Substitutions in a minibinder against a Thermofilaceae PadR domain protein

The target was the transcription regulator PadR N-terminal domain-containing protein from Thermofilaceae.

Target sequence: MRKFGIKGRYGGALKLLILYSLKESPSYAYALMRKIEDLTGFKPSSGAFFPLLRHLERHGLIESEEVDKDGRRIKVYKLSRRGLEFLEAHQPQVQESLRLAKSFKKFNEMGCSRIFRVIGELVENIDRLNESQLEELRRVVLDFEYRVLGILKGDANV

Starting minibinder sequence: DDFFFLMFYSGEVIEAFENGGKEEVKDALEDFREFIESVFAENPDSPDAKFGLEIYEALAEEYKER

Here is the predicted structure of the unmutated complex.
Amino acid sequence: MRKFGIKGRYGGALKLLILYSLKESPSYAYALMRKIEDLTGFKPSSGAFFPLLRHLERHGLIESEEVDKDGRRIKVYKLSRRGLEFLEAHQPQVQESLRLAKSFKKFNEMGCSRIFRVIGELVENIDRLNESQLEELRRVVLDFEYRVLGILKGDANV
Amino acid sequence: DDFFFLMFYSGEVIEAFENGGKEEVKDALEDFREFIESVFAENPDSPDAKFGLEIYEALAEEYKER
């Protein structure tokens, strides 16, 4: 996988999900973005998504063809022969990527993505907190960790 | 929400630092920079791209020091 630029637990998984989606059918970029949203629960912006397509095309795993649709020329992406062979040779990694995607989808369904926004607010504002506020924040963070780990071990009774 | 995808690009750089060589880190940094530039091209005021740029610059500085 590394010789094709597919590496890293999460970055590699996302690229494999794109290849998986194209094995099911050739697709326009926006249709692929929706397929990724269906798999992961998170919709990429065009800015986040097109670099992934460019990477896969640069490594010869996907191809594109311009076609006419509704009076416009748009790109349709498909697996190359090399891309299909790559997926077939790495089925365990594809299945792990699908499992990880399902976990992210559940994470989002539970509302846990709010944690990302809270982290962003903390980073922007933490330098304006006084010592008392910092002490309170530390206690909240430690309690959050404690409670989450307790849930994961089955200790929470709610 | 580009924050979720920011995690993937930054994580790839960190993985390369831990388990790869200089070429792997360089390639991951280039992909990360491309992601940031692509998001800025669509939304010059993107808070996710601004945050990502700060992370990128810290990781790129670490790469130069090695």

All structures and outcomes described here were predicted rather than measured, and real binding may differ.

The first design put valine in place of the binder's Phe5 and ranked worse than the starting sequence. From the first helix, the phenylalanine had rested against target residues Leu14, Phe42, Lys43, Pro44 and Ala48. Valine was probably too short to span this largely nonpolar patch, although the variant could not be placed reliably on the target.

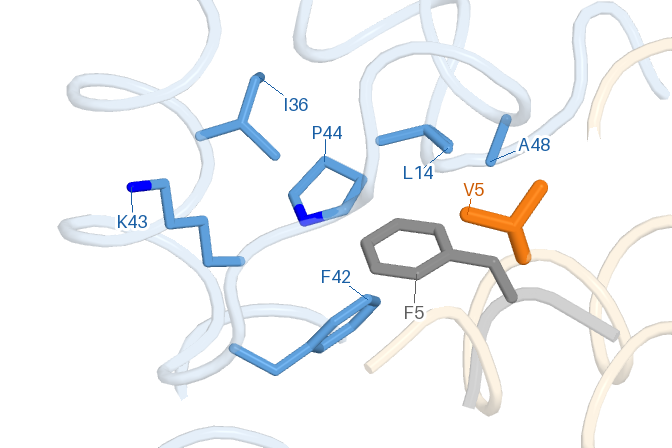
Valine (orange) in place of binder Phe5 (gray), with target residues including Leu14, Phe42 and Pro44 in blue. Each close-up shows one of several predicted models, with close polar atoms joined by dashes; the discussion ignores those that don't recur across predictions.

Methionine in place of Phe8, also in the first helix, ranked far better than the starting sequence. Both side chains touched the target's Tyr10, Leu14 and Phe104, but the binder shifted: its Asp1 and Phe3 reached target Phe42 and its Asp2 settled against target Ser45, while its Tyr9 lost a hydrogen bond. A flexible hydrophobic chain may have allowed a fit that the rigid ring prevented. Met8 was carried forward.

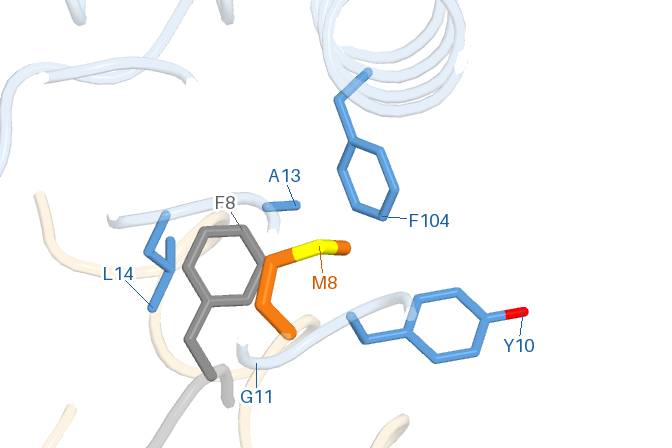
Methionine in place of Phe8, beside target Tyr10, Leu14 and Phe104.

Tyrosine in place of Phe3 was predicted to diminish binding sharply relative to the best design so far. This first-helix ring had sat among the target's Phe42, Phe104, Phe107 and Phe116, whereas tyrosine retained only Phe116. The added hydroxyl was probably costly to bury in so nonpolar a cluster.

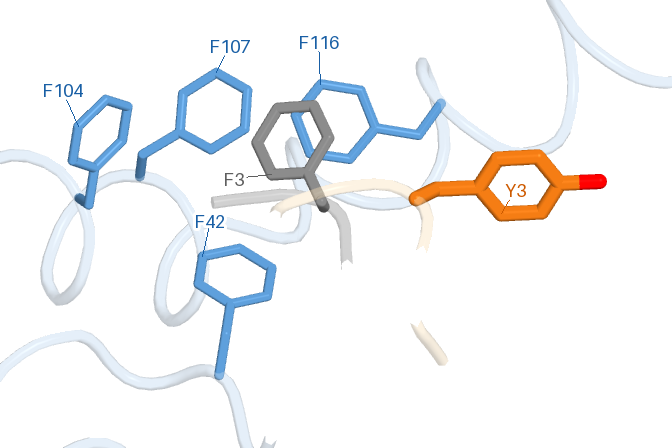
Tyrosine in place of Phe3, with target Phe42, Phe104, Phe107 and Phe116.

In the second helix, glutamine in place of Glu42 underperformed in silico. It preserved the hydrogen bond to the backbone of target Gly47 but no longer lay snugly against Ser46 and Gly47, and the binder moved. A charged carboxylate may suit this site better than a neutral amide, being the stronger hydrogen bond acceptor.

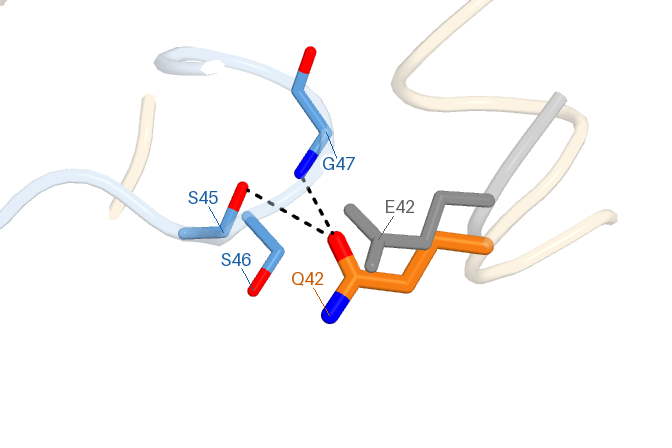
Glutamine in place of Glu42, near target Ser45, Ser46 and Gly47.

Aspartate in place of Glu12, in the first helix, ranked worse. Glutamate had formed hydrogen bonds with the backbone of the target loop at Arg9, Tyr10 and Gly11, while aspartate only grazed Gly11 and Gly12 as the binder repositioned. Since the charge was unchanged, shorter reach was the likely cause.

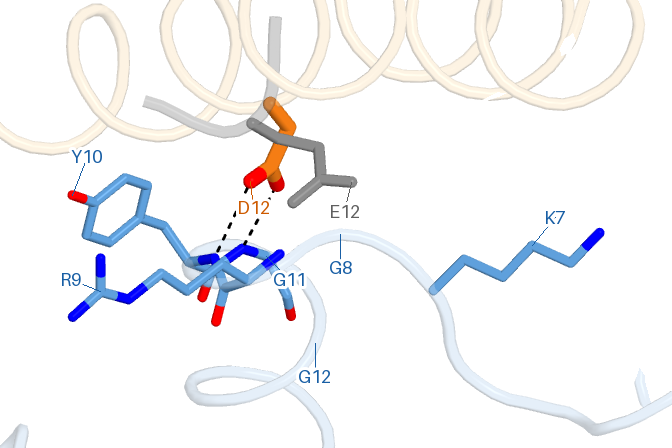
Aspartate in place of Glu12, alongside the target loop from Lys7 to Gly12.

Alanine in place of Glu42 was predicted to be severely damaging. No dependable model of the complex emerged, but a methyl group cannot reproduce the side-chain hydrogen bond to target Gly47. The milder setback with glutamine, which kept that bond, suggested that it mattered.

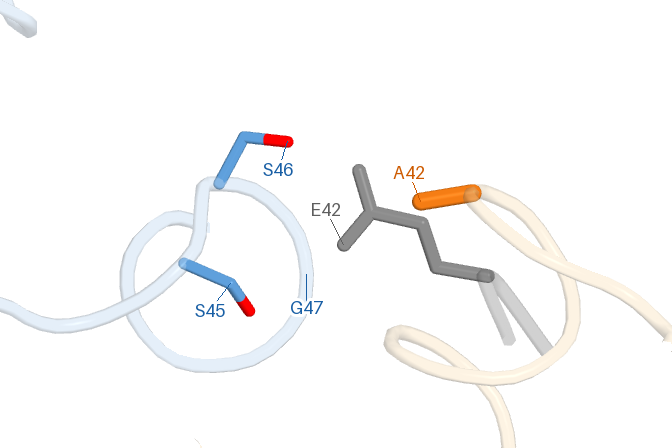
Alanine in place of Glu42, with target Ser45, Ser46 and Gly47.

The next design combined tyrosine in place of Phe4, isoleucine in place of Phe5, tyrosine in place of Phe35 and serine in place of Phe51, and ranked far worse. The original rings, spread over all three helices, had covered nonpolar target residues including Leu14, Phe42, Ala48, Phe104 and Ile119. Added polarity and lost bulk plausibly suited these surfaces poorly, but the binder's placement was uncertain and no single substitution could be blamed.

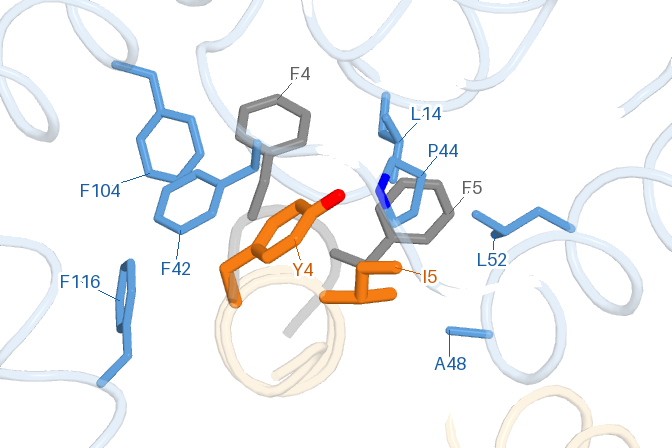
Tyrosine in place of Phe4 and isoleucine in place of Phe5, near target Leu14, Phe42 and Phe104.

With leucine in place of Phe3, aspartate in place of Glu12, glutamine in place of Glu42 and arginine in place of Glu54, the binder underperformed in silico. Leucine touched only Phe116 of the target's aromatic cluster, glutamine lost the hydrogen bond to target Gly47, and arginine, in the third helix, had little of the former contact with target Val123. Aspartate kept the loop hydrogen bonds here, so its reach appeared to depend on context.

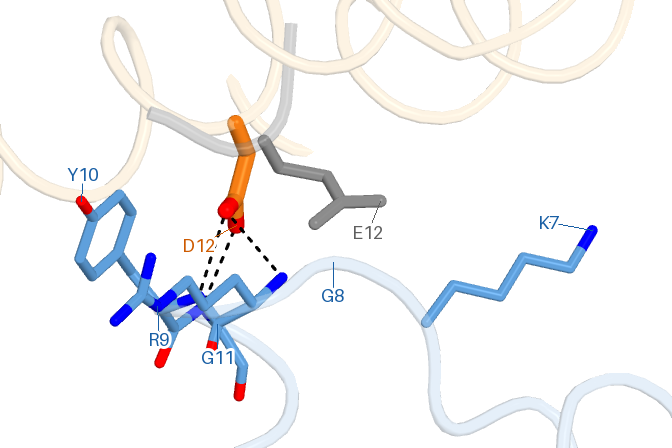
Aspartate in place of Glu12, beside target Gly8, Arg9, Tyr10 and Gly11.

Valine in place of Phe3, leucine in place of Phe5, valine in place of Met7 and tryptophan in place of Phe35 together ranked far worse. Binder Phe3 and Met7 had both met target Phe104 and Phe116, while binder Phe5 and Phe35 shared target Ala48. Smaller side chains and valine's low helix propensity may have undermined the first helix, but there was no trustworthy bound structure to support this.

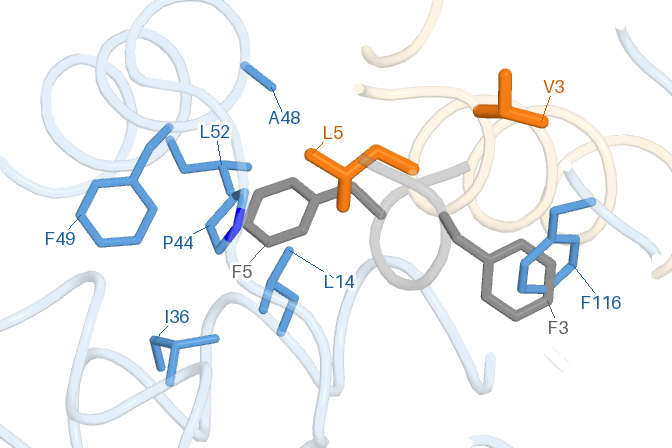
Leucine in place of Phe5 and valine in place of Phe3, with target Leu14, Ala48 and Phe116.

Phenylalanine in place of Gly11, glutamine in place of Glu24 and methionine in place of Asp31 were jointly predicted to boost binding. The old residues had only brushed the target. After a shift of the binder, Phe11 in the first helix lay against target Tyr10, while Gln24 and Met31 in the second met target Lys3 and His55, respectively. The added nonpolar surface probably helped, although the individual effects were not separated. All three joined Met8 in the best design so far.

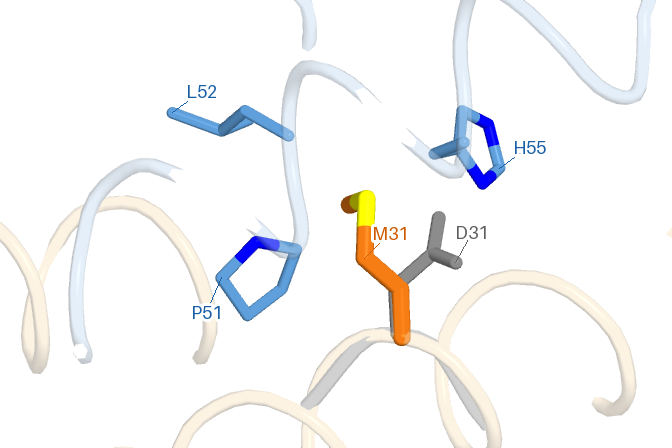
Methionine in place of Asp31, with the previous binder overlaid on the new placement beside target Pro51, Leu52 and His55.

A design with leucine in place of Phe3, threonine in place of Gly21, serine in place of Phe35 and methionine in place of Phe51 outperformed that sequence in silico. Position 35 exchanged target Ala48 for Pro51, and position 51 added target Ile119 to its contact with Val123. Leu3 kept target Phe116 but gave up Ile119, and Thr21, in a loop, hardly reached target Arg2. The gain may have come from collective repacking, and all four substitutions were retained.

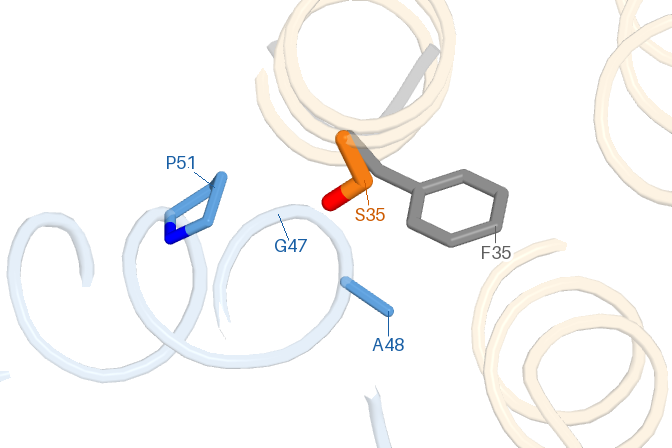
Serine in place of Phe35, near target Gly47, Ala48 and Pro51.

Aspartate in place of Glu12, alanine in place of Val13 and phenylalanine in place of Glu54 were predicted to be tolerated, ranking about level with the best design so far. Position 12 traded a salt bridge with target Lys15 for a hydrogen bond to the backbone of Gly12, and binder Glu15 lost its bonds to the target loop. Closer contact between the new ring and target Val123 may have compensated, whereas position 13 made no lasting contact in either form. The substitutions were not adopted.

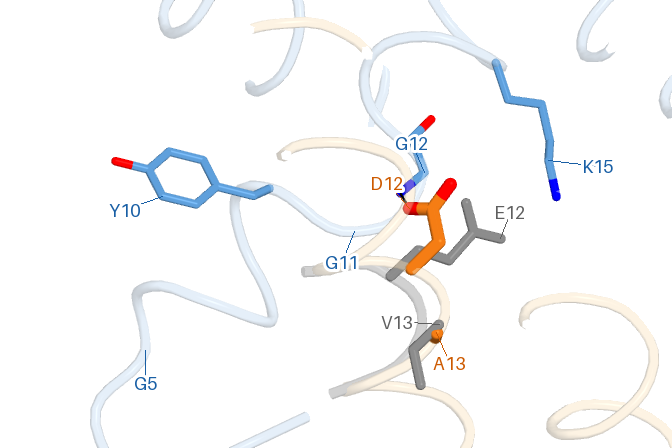
Aspartate in place of Glu12 and alanine in place of Val13, with target Tyr10, Gly12 and Lys15.

Serine in place of Asp1, valine in place of Tyr9 and aspartate in place of Glu12 ranked worse as a set. The binder's N-terminus loosened from target Phe42. In the first helix, valine still met target Leu52 but lost tyrosine's contact with Leu14 and its hydrogen bond to the Ala48 backbone. Aspartate maintained the salt bridge to target Lys15, but binder Glu15 again lost its loop bonds. Any of these losses could have contributed.

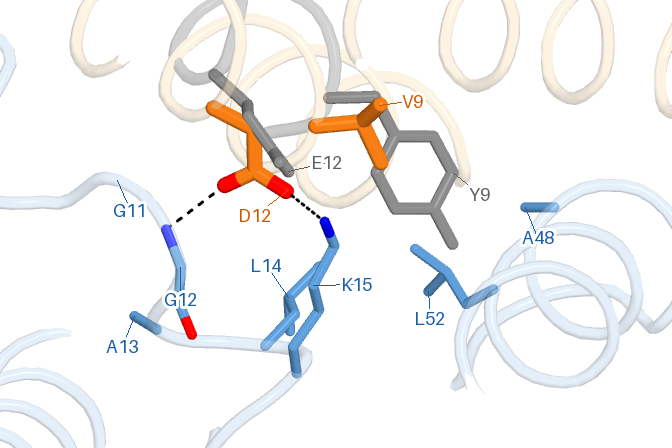
Aspartate in place of Glu12 and valine in place of Tyr9, beside target Leu14, Lys15, Ala48 and Leu52.

Phenylalanine in place of Tyr9, asparagine in place of Asp27 and serine in place of Pro47 were predicted to diminish binding greatly. The ring stayed against target Leu14 and Leu52 but lacked the hydroxyl that had bonded to Ala48. In the second helix, asparagine gave up hydrogen bonds to target His55 and His59, while position 47 remained peripheral. Binder Glu15 also released the target loop, so the loss of several polar anchors was a likely explanation.

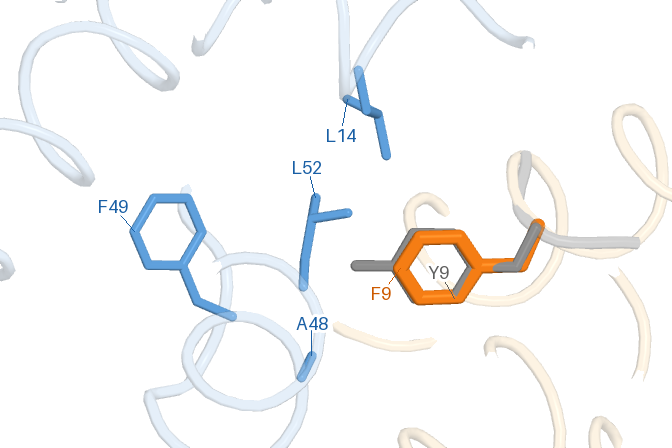
Phenylalanine in place of Tyr9, with target Leu14, Ala48, Phe49 and Leu52.

Isoleucine in place of Phe4, leucine in place of Tyr9 and arginine in place of Glu15, all in the first helix, underperformed by a wide margin in silico. In a shifted complex, isoleucine lost target Thr40 and Phe116 while gaining Ser113, and leucine kept only target Leu14. Arginine, a hydrogen bond donor, did not reproduce glutamate's bonds to the backbone of target Tyr10 and Gly11. Both packing and polar complementarity seemed to suffer.

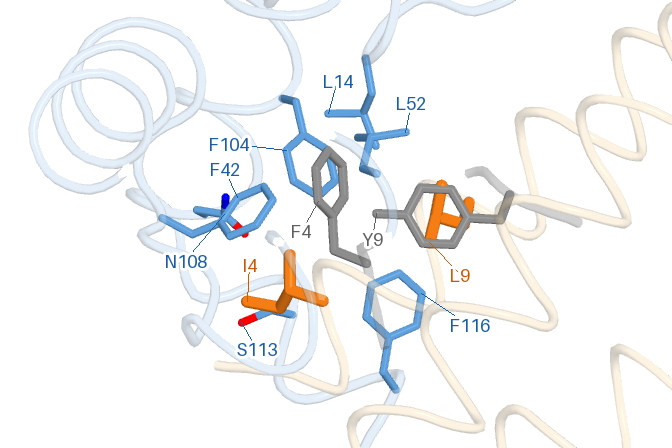
Isoleucine in place of Phe4 and leucine in place of Tyr9, near target Leu14, Phe42, Phe104 and Phe116.

Glycine in place of Phe4 ranked worse. The ring had lodged among target Thr40, Phe42, Phe104 and Phe116, whereas glycine made only glancing contact and the binder shifted. Removing the side chain probably left this hydrophobic site unfilled and may also have loosened the helix.

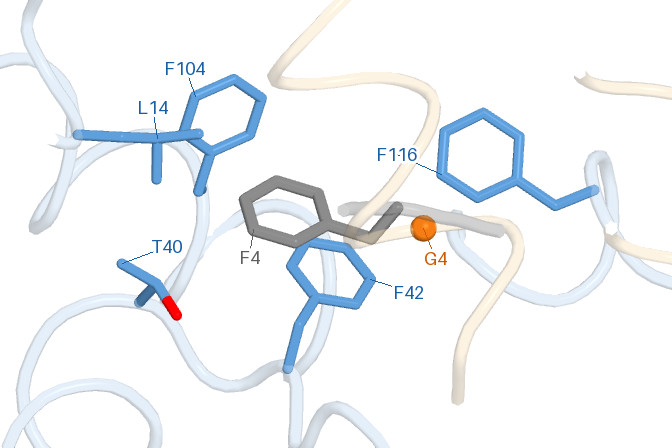
Glycine in place of Phe4, with target Thr40, Phe42, Phe104 and Phe116.

The best design overall carried Leu3, Met8, Phe11, Thr21, Gln24, Met31, Ser35 and Met51. It ranked far better than the starting sequence, and its interface was predicted with confidence.

Its sequence was: DDLFFLMMYSFEVIEAFENGTKEQVKDALEMFRESIESVFAENPDSPDAKMGLEIYEALAEEYKER

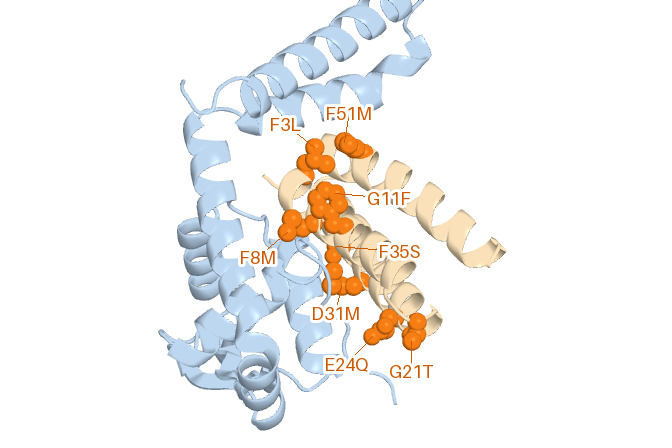
The whole final complex, with the target in pale blue, the binder in pale orange and side chains that differ from the start as orange spheres.

The predictions favored a hydrophobic face on the binder's first helix, laid across target Leu14, Phe42, Phe104 and Phe116. Phenylalanine was preferred at binder positions 4 and 5, and flexible methionine at position 8 gave the only gain traceable to a single substitution. Leu3, Phe11, Met31, Ser35 and Met51 also lay against the target, but were favored only as members of combinations.

Around this core, the predictions favored polar side chains able to reach specific partners: binder Glu12 for target Lys15 or the preceding loop, and binder Glu42 for target Ser46 and Gly47. Combined substitutions also pointed to keeping binder Tyr9, Glu15 and Asp27, which bonded respectively to the target's Ala48 backbone, its Tyr10 and Gly11 backbone, and its His55 and His59. The changes to avoid were small side chains at positions 4 and 5, tyrosine at position 3, removal of the carboxylate at position 42 and, less consistently, a shorter acid at position 12.